# Tuning a minibinder against a Nocardia phage integrase SAM-like domain protein

The target is a phage integrase SAM-like domain-containing protein from Nocardia, and the sequence used here may be just one domain of it. The site is a surface of helices and connecting loops, approached by a 72-residue minibinder with three helices and three strands. All structures and shifts in binding described here were predicted by computer, and none was measured.

Target sequence: MAGLIDRVGIDEALKVVETEQEAEFGTVLLVEWLTKYVNSLTGVQDDGRRKYLAYIRNDIIPFFGERAPLDAVTQDTDAAWIVYLQQDKGNAPKTISDKHAILSAMLRAAVEQRPVPLLPYNPCAGMRLPRHDWA

Starting binder: MEDLSKYYTIKRRRGRYALIFNPDAPLPKEVKRELRAKYGFVRADSEEEAREIAEEIMRDLRRIQEEVERER

Co-folded model of the target and the binder:
Amino acid sequence: MAGLIDRVGIDEALKVVETEQEAEFGTVLLVEWLTKYVNSLTGVQDDGRRKYLAYIRNDIIPFFGERAPLDAVTQDTDAAWIVYLQQDKGNAPKTISDKHAILSAMLRAAVEQRPVPLLPYNPCAGMRLPRHDWA
Amino acid sequence: MEDLSKYYTIKRRRGRYALIFNPDAPLPKEVKRELRAKYGFVRADSEEEAREIAEEIMRDLRRIQEEVERER
Repeated sequence: MAGLIDRVGIDEALKVVETEQEAEFGTVLLVEWLTKYVNSLTGVQDDGRRKYLAYIRNDIIPFFGERAPLDAVTQDTDAAWIVYLQQDKGNAPKTISDKHAILSAMLRAAVEQRPVPLLPYNPCAGMRLPRHDWA
Repeated sequence: MEDLSKYYTIKRRRGRYALIFNPDAPLPKEVKRELRAKYGFVRADSEEEAREIAEEIMRDLRRIQEEVERER
């Protein structure tokens, strides 16, 4: 059973990146937080809630990963996700804007959590989105 | 046998690990899409857990590659 360890080169990879590193490790899974947020919304009809859950399942998690922590979302990965929606998923600018607004709102709620915030800042804040009149 | 470092960046801080999928990995587009969805970013709380996750990733990569080849 141990023979697979040598085949994946784990020891070399661990040595290469064993340095103090700037990225923060999150403690909560992205999928868990986003799902909790959507299920806790009080002003949303059932089909609106189902739509947001579908965004999580079909558009957000396929890009970031099922095991991604909250802090896997950064300004850089948010920008890459927008490109993914545009180029890989073929979404129109309005659809991208709608999906991004929901992700941004969910992460803002994580920043606002008390007694301890789940994130120090909203990585989606101020992100420039594709325009409707693209050519 | 393939090396995990071709497909992932592994970062370590205070005994905790992050296994981060490299979007530039030399894999077919369909394989990368499925691998990213399942293992795009994975955190481990120990070296032992990181090794277990890395092994899981490599086993699933082989299965995904076989599935993609069957659909050619």

Target residues are always labelled as such, and all others belong to the binder. At the start, the binder's first strand lay along target A13, L14, V17, E18, Q21 and F25. Its second helix and third strand met the stretch from target P62 to A72, while R43 and E56 formed salt bridges with target D71 and R67, respectively. Each round was built on, and compared with, the best design so far, called the parent sequence.

## Round 1: K38Y and M58N

K38Y in the second helix and M58N in the third lowered predicted affinity and were discarded. K38 had only grazed target E66 and R67, and M58 had no lasting target contact, yet the variant could not be placed reliably. Those contacts explain little. Polar asparagine may have disturbed the binder's own packing, or tyrosine may have fitted poorly beside the target loop.

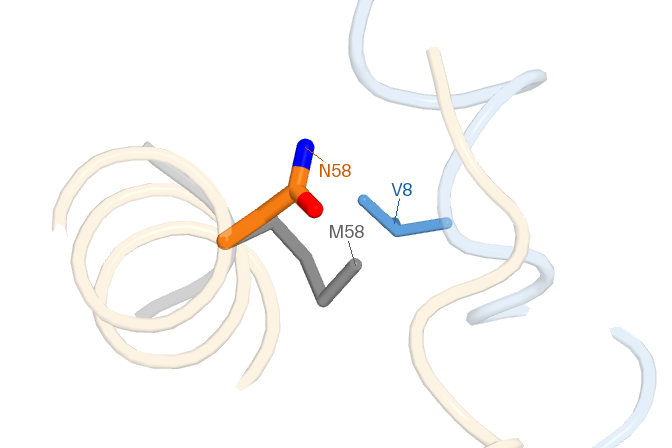
M58N near target V8, with the old side chain in gray, the new one in orange and the target in blue. Only one of the repeated predictions is pictured each time, with dashes for its possible hydrogen bonds; only those that persist from model to model count as bonds in the text.

## Round 2: D3E and I10V

With D3E in the first helix and I10V in the first strand, predicted affinity was about the same, so the parent sequence stayed. Position 3 lost its faint contact with target G9 and E12. I10 had rested against target A13, L14 and V17, whereas the smaller valine met target L14 and V16, and K11 gained contact with target T19. This hydrophobic patch apparently accepted either branched side chain.

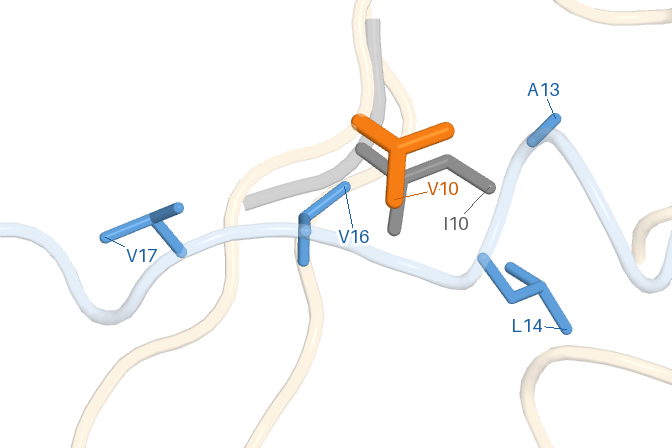
I10V with target A13, L14, V16 and V17.

## Round 3: F41I

F41I, alone in the third strand, was expected to enhance affinity and was carried forward. Phenylalanine had lain against target A68, P69 and A72, with a backbone hydrogen bond to target A68. Isoleucine kept that bond, added one to the backbone of target F64, and nestled among target F64, A72 and T77. A compact, beta-branched side chain favors strand geometry and probably fitted this surface better than the flat ring.

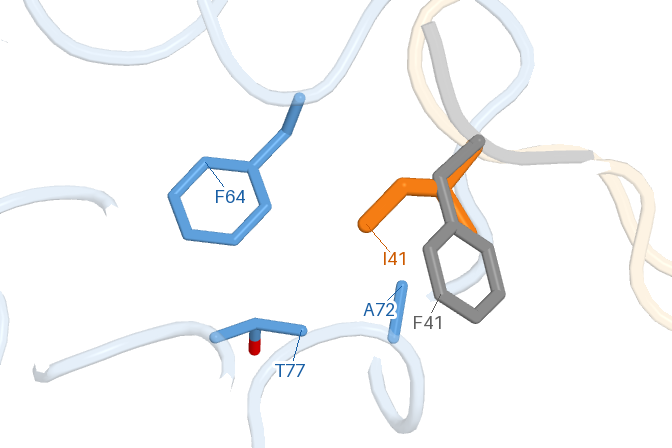
F41I with target F64, A72 and T77.

## Round 4: R14T, R16Q, A37R and I41P

Combining R14T, R16Q, A37R and I41P made predicted affinity far lower, and none was kept. No dependable binding arrangement emerged. R14 and R16 had been marginal, near target E18 and F25, but A37 and I41 had both hydrogen-bonded to the target backbone. Proline is a natural suspect because it lacks an amide hydrogen and distorts strands, although its effect was not isolated.

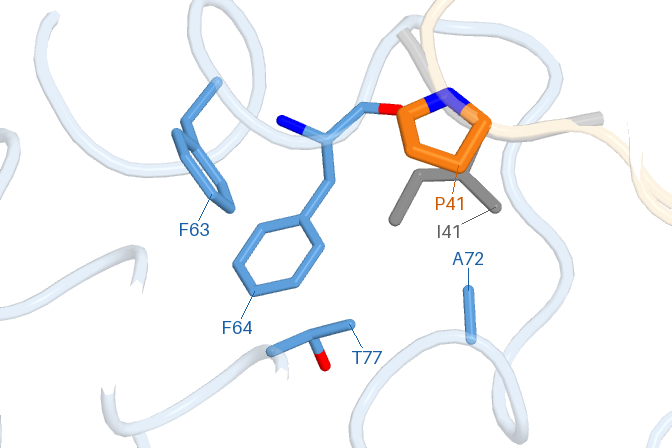
I41P with target F63, F64, A72 and T77.

## Round 5: R14L and A37S

R14L in a loop and A37S in the second helix were expected to reduce affinity, leaving the parent sequence in place. Leucine lost the light contact with target E18, while serine preserved the backbone bond to target E66. The binder shifted, however, and V42 came away from target R67. That movement may account for the loss, and either change could have caused it.

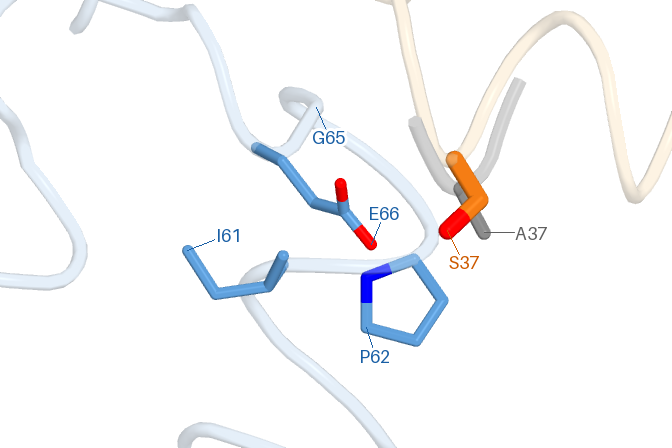
A37S with target I61, P62, G65 and E66.

## Round 6: T9N and V42L

T9N in the first strand and V42L in the third gave higher predicted affinity, and both joined the parent sequence. Position 9 had no persistent target contact before or after. Leucine, like valine, leaned on target R67, and its extra reach may have suited the aliphatic part of that arginine. The pair improved the prediction even though I41 lost its backbone bond to target A68.

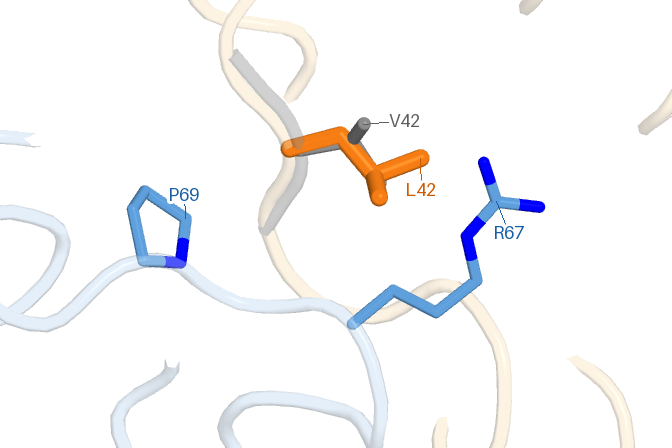
V42L with target R67 and P69.

## Round 7: R16I, R36M, G40F and R43M

After R16I, R36M, G40F and R43M, predicted affinity was much lower, and the set was rejected. The variant had no well-defined position on the target. R16 had been peripheral, but R36 had contacted target P62 and F63 and formed a salt bridge with target D88, while R43 had paired with target D71. Neutral methionine cannot replace those charge pairs. Phenylalanine at loop position 40 may also have crowded target F63, F64 and G65.

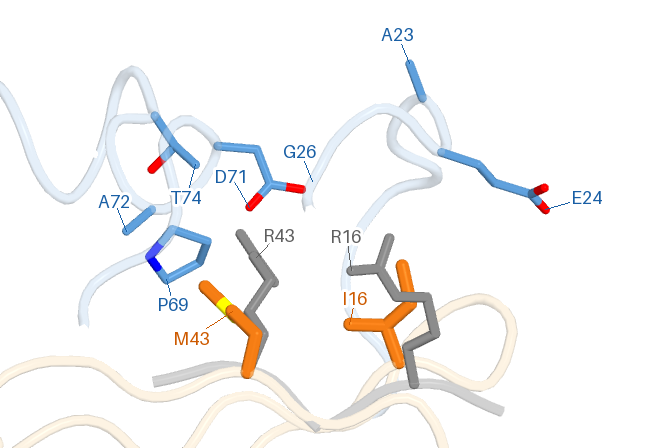
R43M and R16I with target residues including G26, P69, D71 and A72.

## Round 8: R36I, A37L, G40I and R43K

R36I, A37L, G40I and R43K were together expected to reduce affinity sharply and were dropped. No reliable complex was obtained. Isoleucine at 36 removed the charge facing target D88, and positions 37 and 40 gained bulk close to the target backbone. Lysine kept a positive charge for target D71, though it cannot reproduce arginine's hydrogen-bonding geometry. Whether it would have been tolerated alone remained open.

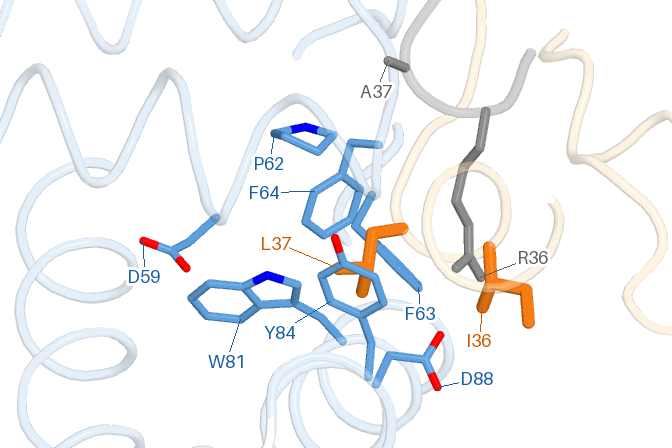
R36I and A37L with target residues including P62, F63, Y84 and D88.

## Round 9: E2Q and L42Y

The pair E2Q and L42Y had far lower predicted affinity, so the parent sequence stood. E2, in the first helix, had no regular target partner, whereas L42 had lain against target R67. The variant could not be positioned with confidence. Tyrosine seems the likelier cause, as its rigid ring may not fit a space that had accommodated valine and leucine.

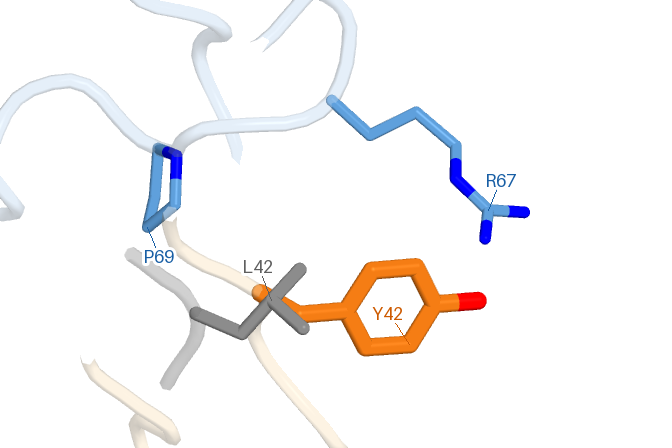
L42Y with target R67 and P69.

## Round 10: R12Q, R16E, K38D and E56V

R12Q, R16E, K38D and E56V brought a large drop in predicted affinity and were not retained. The bound arrangement became uncertain. R12 had no stable contact and R16 and K38 only glancing ones, but E56 had tied the third helix to target R67 through a salt bridge that valine cannot make. The new acidic groups at 16 and 38 may also have been repelled by target D71 and E66.

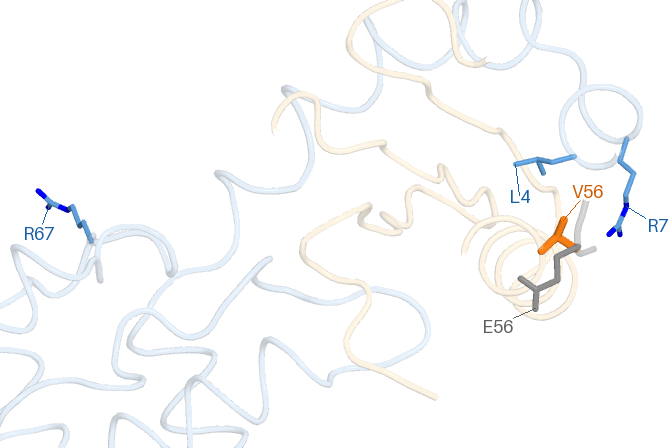
E56V with target L4, R7 and R67.

## Round 11: K11I and A37M

With K11I and A37M, predicted affinity was lower, and neither change was kept. I11 gained contact with target V17, and M37 reached target I61, P62 and E66 while holding its backbone bond. The binder moved, though, bringing R13 against target T19 and costing R43 its close packing with target D71. The added hydrophobic contacts may have come at the price of a poorer overall fit.

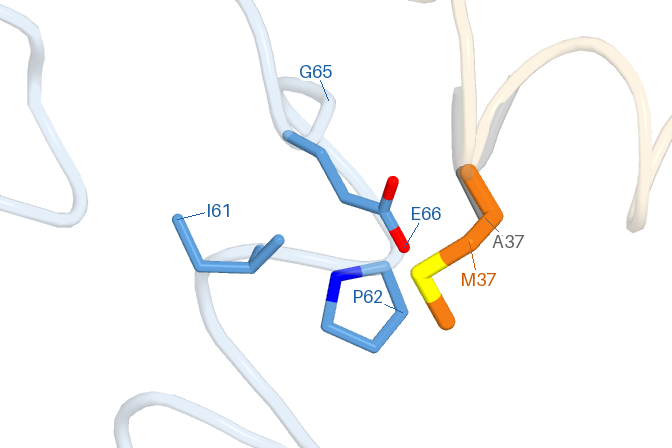
A37M with target I61, P62, G65 and E66.

## Round 12: K38L and R43P

K38L and R43P were expected to reduce affinity greatly and were set aside. No convincing complex was predicted. K38 had merely brushed the target loop, but R43 had contacted target P69 and bonded to both the side chain and backbone of target D71. Proline cannot make those bonds and probably bent the third strand as well, although leucine may have contributed to the loss.

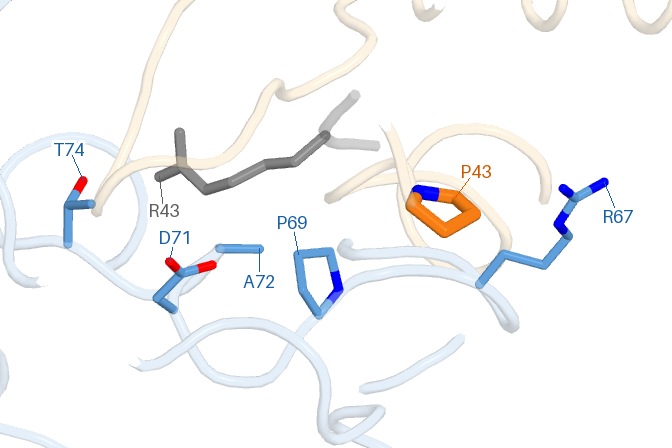
R43P with target R67, P69, D71, A72 and T74.

## Round 13: R13E and I53M

R13E in the first strand and I53M in the third helix raised predicted affinity, giving a new parent sequence. R13 had only skimmed target E22, and neither new side chain engaged the target consistently. Elsewhere, backbone hydrogen bonds appeared between K38 and target R67 and between G40 and target F64. The benefit was plausibly indirect, through better seating of that segment, and cannot be assigned to either change alone.

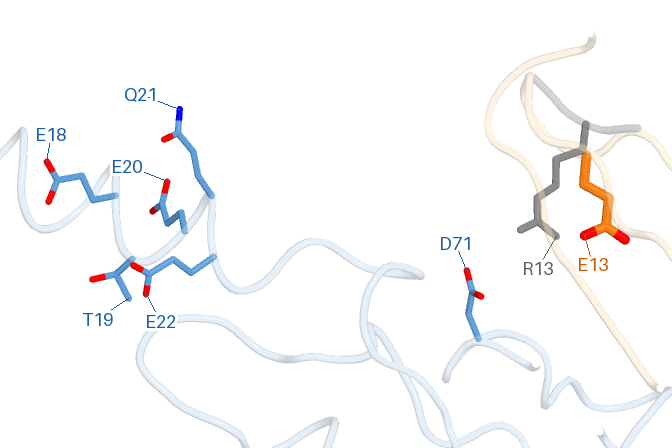
R13E with target E18, T19, E20, Q21, E22 and D71.

## Round 14: E34R and A44G

E34R in the second helix and A44G in the third strand were expected to enhance affinity, and both were adopted. Neither position had a sustained target contact before or after, and R43 lost its hydrogen bond to the backbone of target D71. The contacts do not explain this gain.

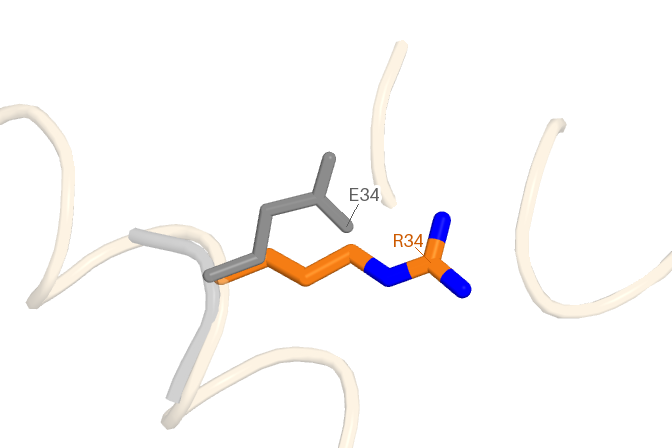
E34R, with no target residue near enough to be shown.

## Round 15: S5K, D24N, D45L and R72Q

With S5K, D24N, D45L and R72Q, predicted affinity was higher, and all were carried forward. These positions, in the first helix, the third strand and loops, made no lasting target contacts. However, I41 gained target F63, and R43 recovered its bond to the backbone of target D71 while trading its packing against target P69 and D71 for target A72. Removing aspartates might also have suited this acidic target, but no change was tested separately.

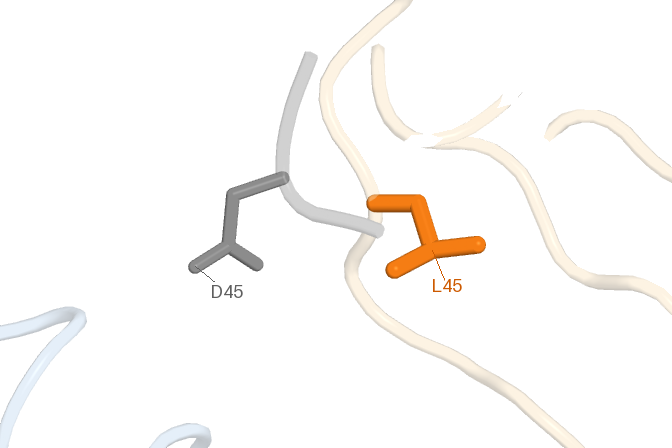
D45L, with no target residue within drawing range.

## Round 16: R36A, G40E, I41T and R43Q

R36A, G40E, I41T and R43Q left predicted affinity far lower, and the parent sequence was retained. The variant lacked a trustworthy placement. Alanine and glutamine could not maintain the salt bridges to target D88 and D71, and threonine put a hydroxyl where I41 had met target F63, F64, A72 and T77. Glutamate may also have disrupted the backbone bond from G40 to target F64. Several of these effects could have added up.

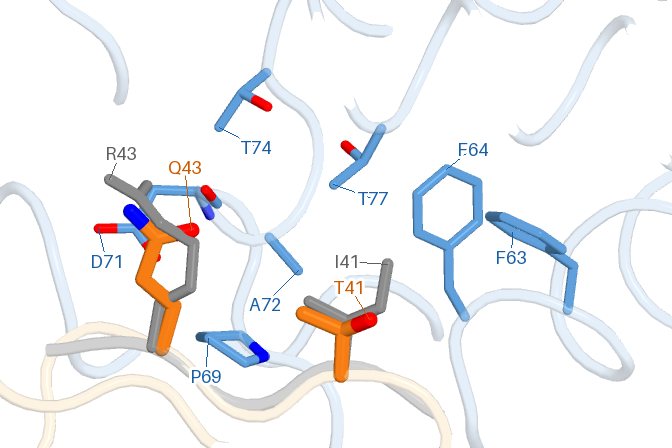
I41T and R43Q with target residues including F63, F64, D71, A72 and T77.

## Round 17: R16K

R16K, alone in the second strand, left predicted affinity essentially unchanged and was not adopted. By then R16 formed a salt bridge with target E22. Lysine held no consistent contact, and the binder shifted without an evident penalty, suggesting that this salt bridge contributed little.

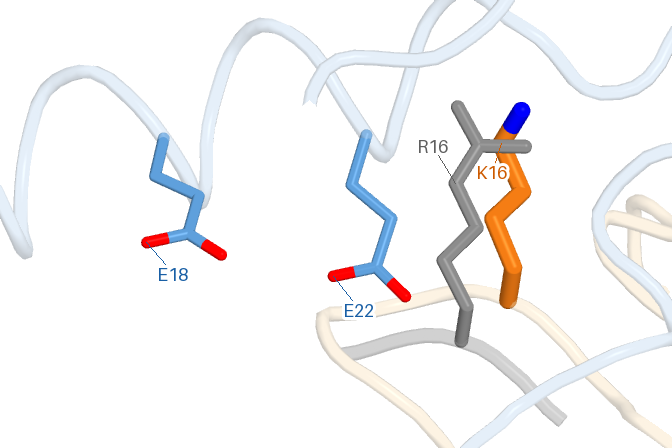
R16K with target E18 and E22.

## The resulting design

The best design came from round 15 and had far higher predicted affinity than the start, with a confidently modelled interface. It carried S5K, T9N, R13E, D24N, E34R, F41I, V42L, A44G, D45L, I53M and R72Q.

Final binder: MEDLKKYYNIKRERGRYALIFNPNAPLPKEVKRRLRAKYGILRGLSEEEAREMAEEIMRDLRRIQEEVEREQ

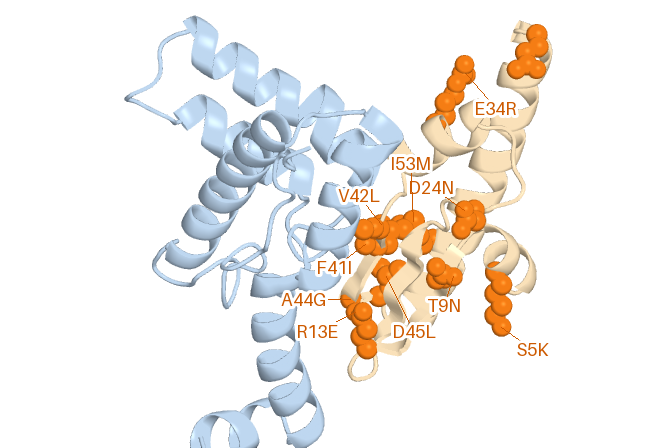
The whole final complex, with the target in pale blue, the binder in pale orange and side chains that differ from the start as orange spheres.

## What this target wants from a binder

The predictions favored an interface carried by binder positions 36 to 43, with backbone hydrogen bonds from A37, K38, G40 and I41 to target F64, E66 and R67. They favored aliphatic side chains on the third strand: isoleucine at 41 against target F63, F64, A72 and T77, and leucine at 42 against target R67. Only F41I earned its gain as a single change.

Around that center, the preferred designs kept complementary charges: R36 for target D88, R43 for target D71 and E56 for target R67. They also kept small residues at 37 and 40 and lysine at 38. Positions 10 and 16 tolerated conservative changes.

The predictions argued against proline at 41 or 43, tyrosine at 42, anything larger than alanine at 37, bulk at 40 and loss of the central salt bridges. Each of those warnings came from combined changes, so each is an inference. Extra contacts alone did not ensure higher predicted affinity, and the favored binders preserved the close backbone fit and the charge pairs around it.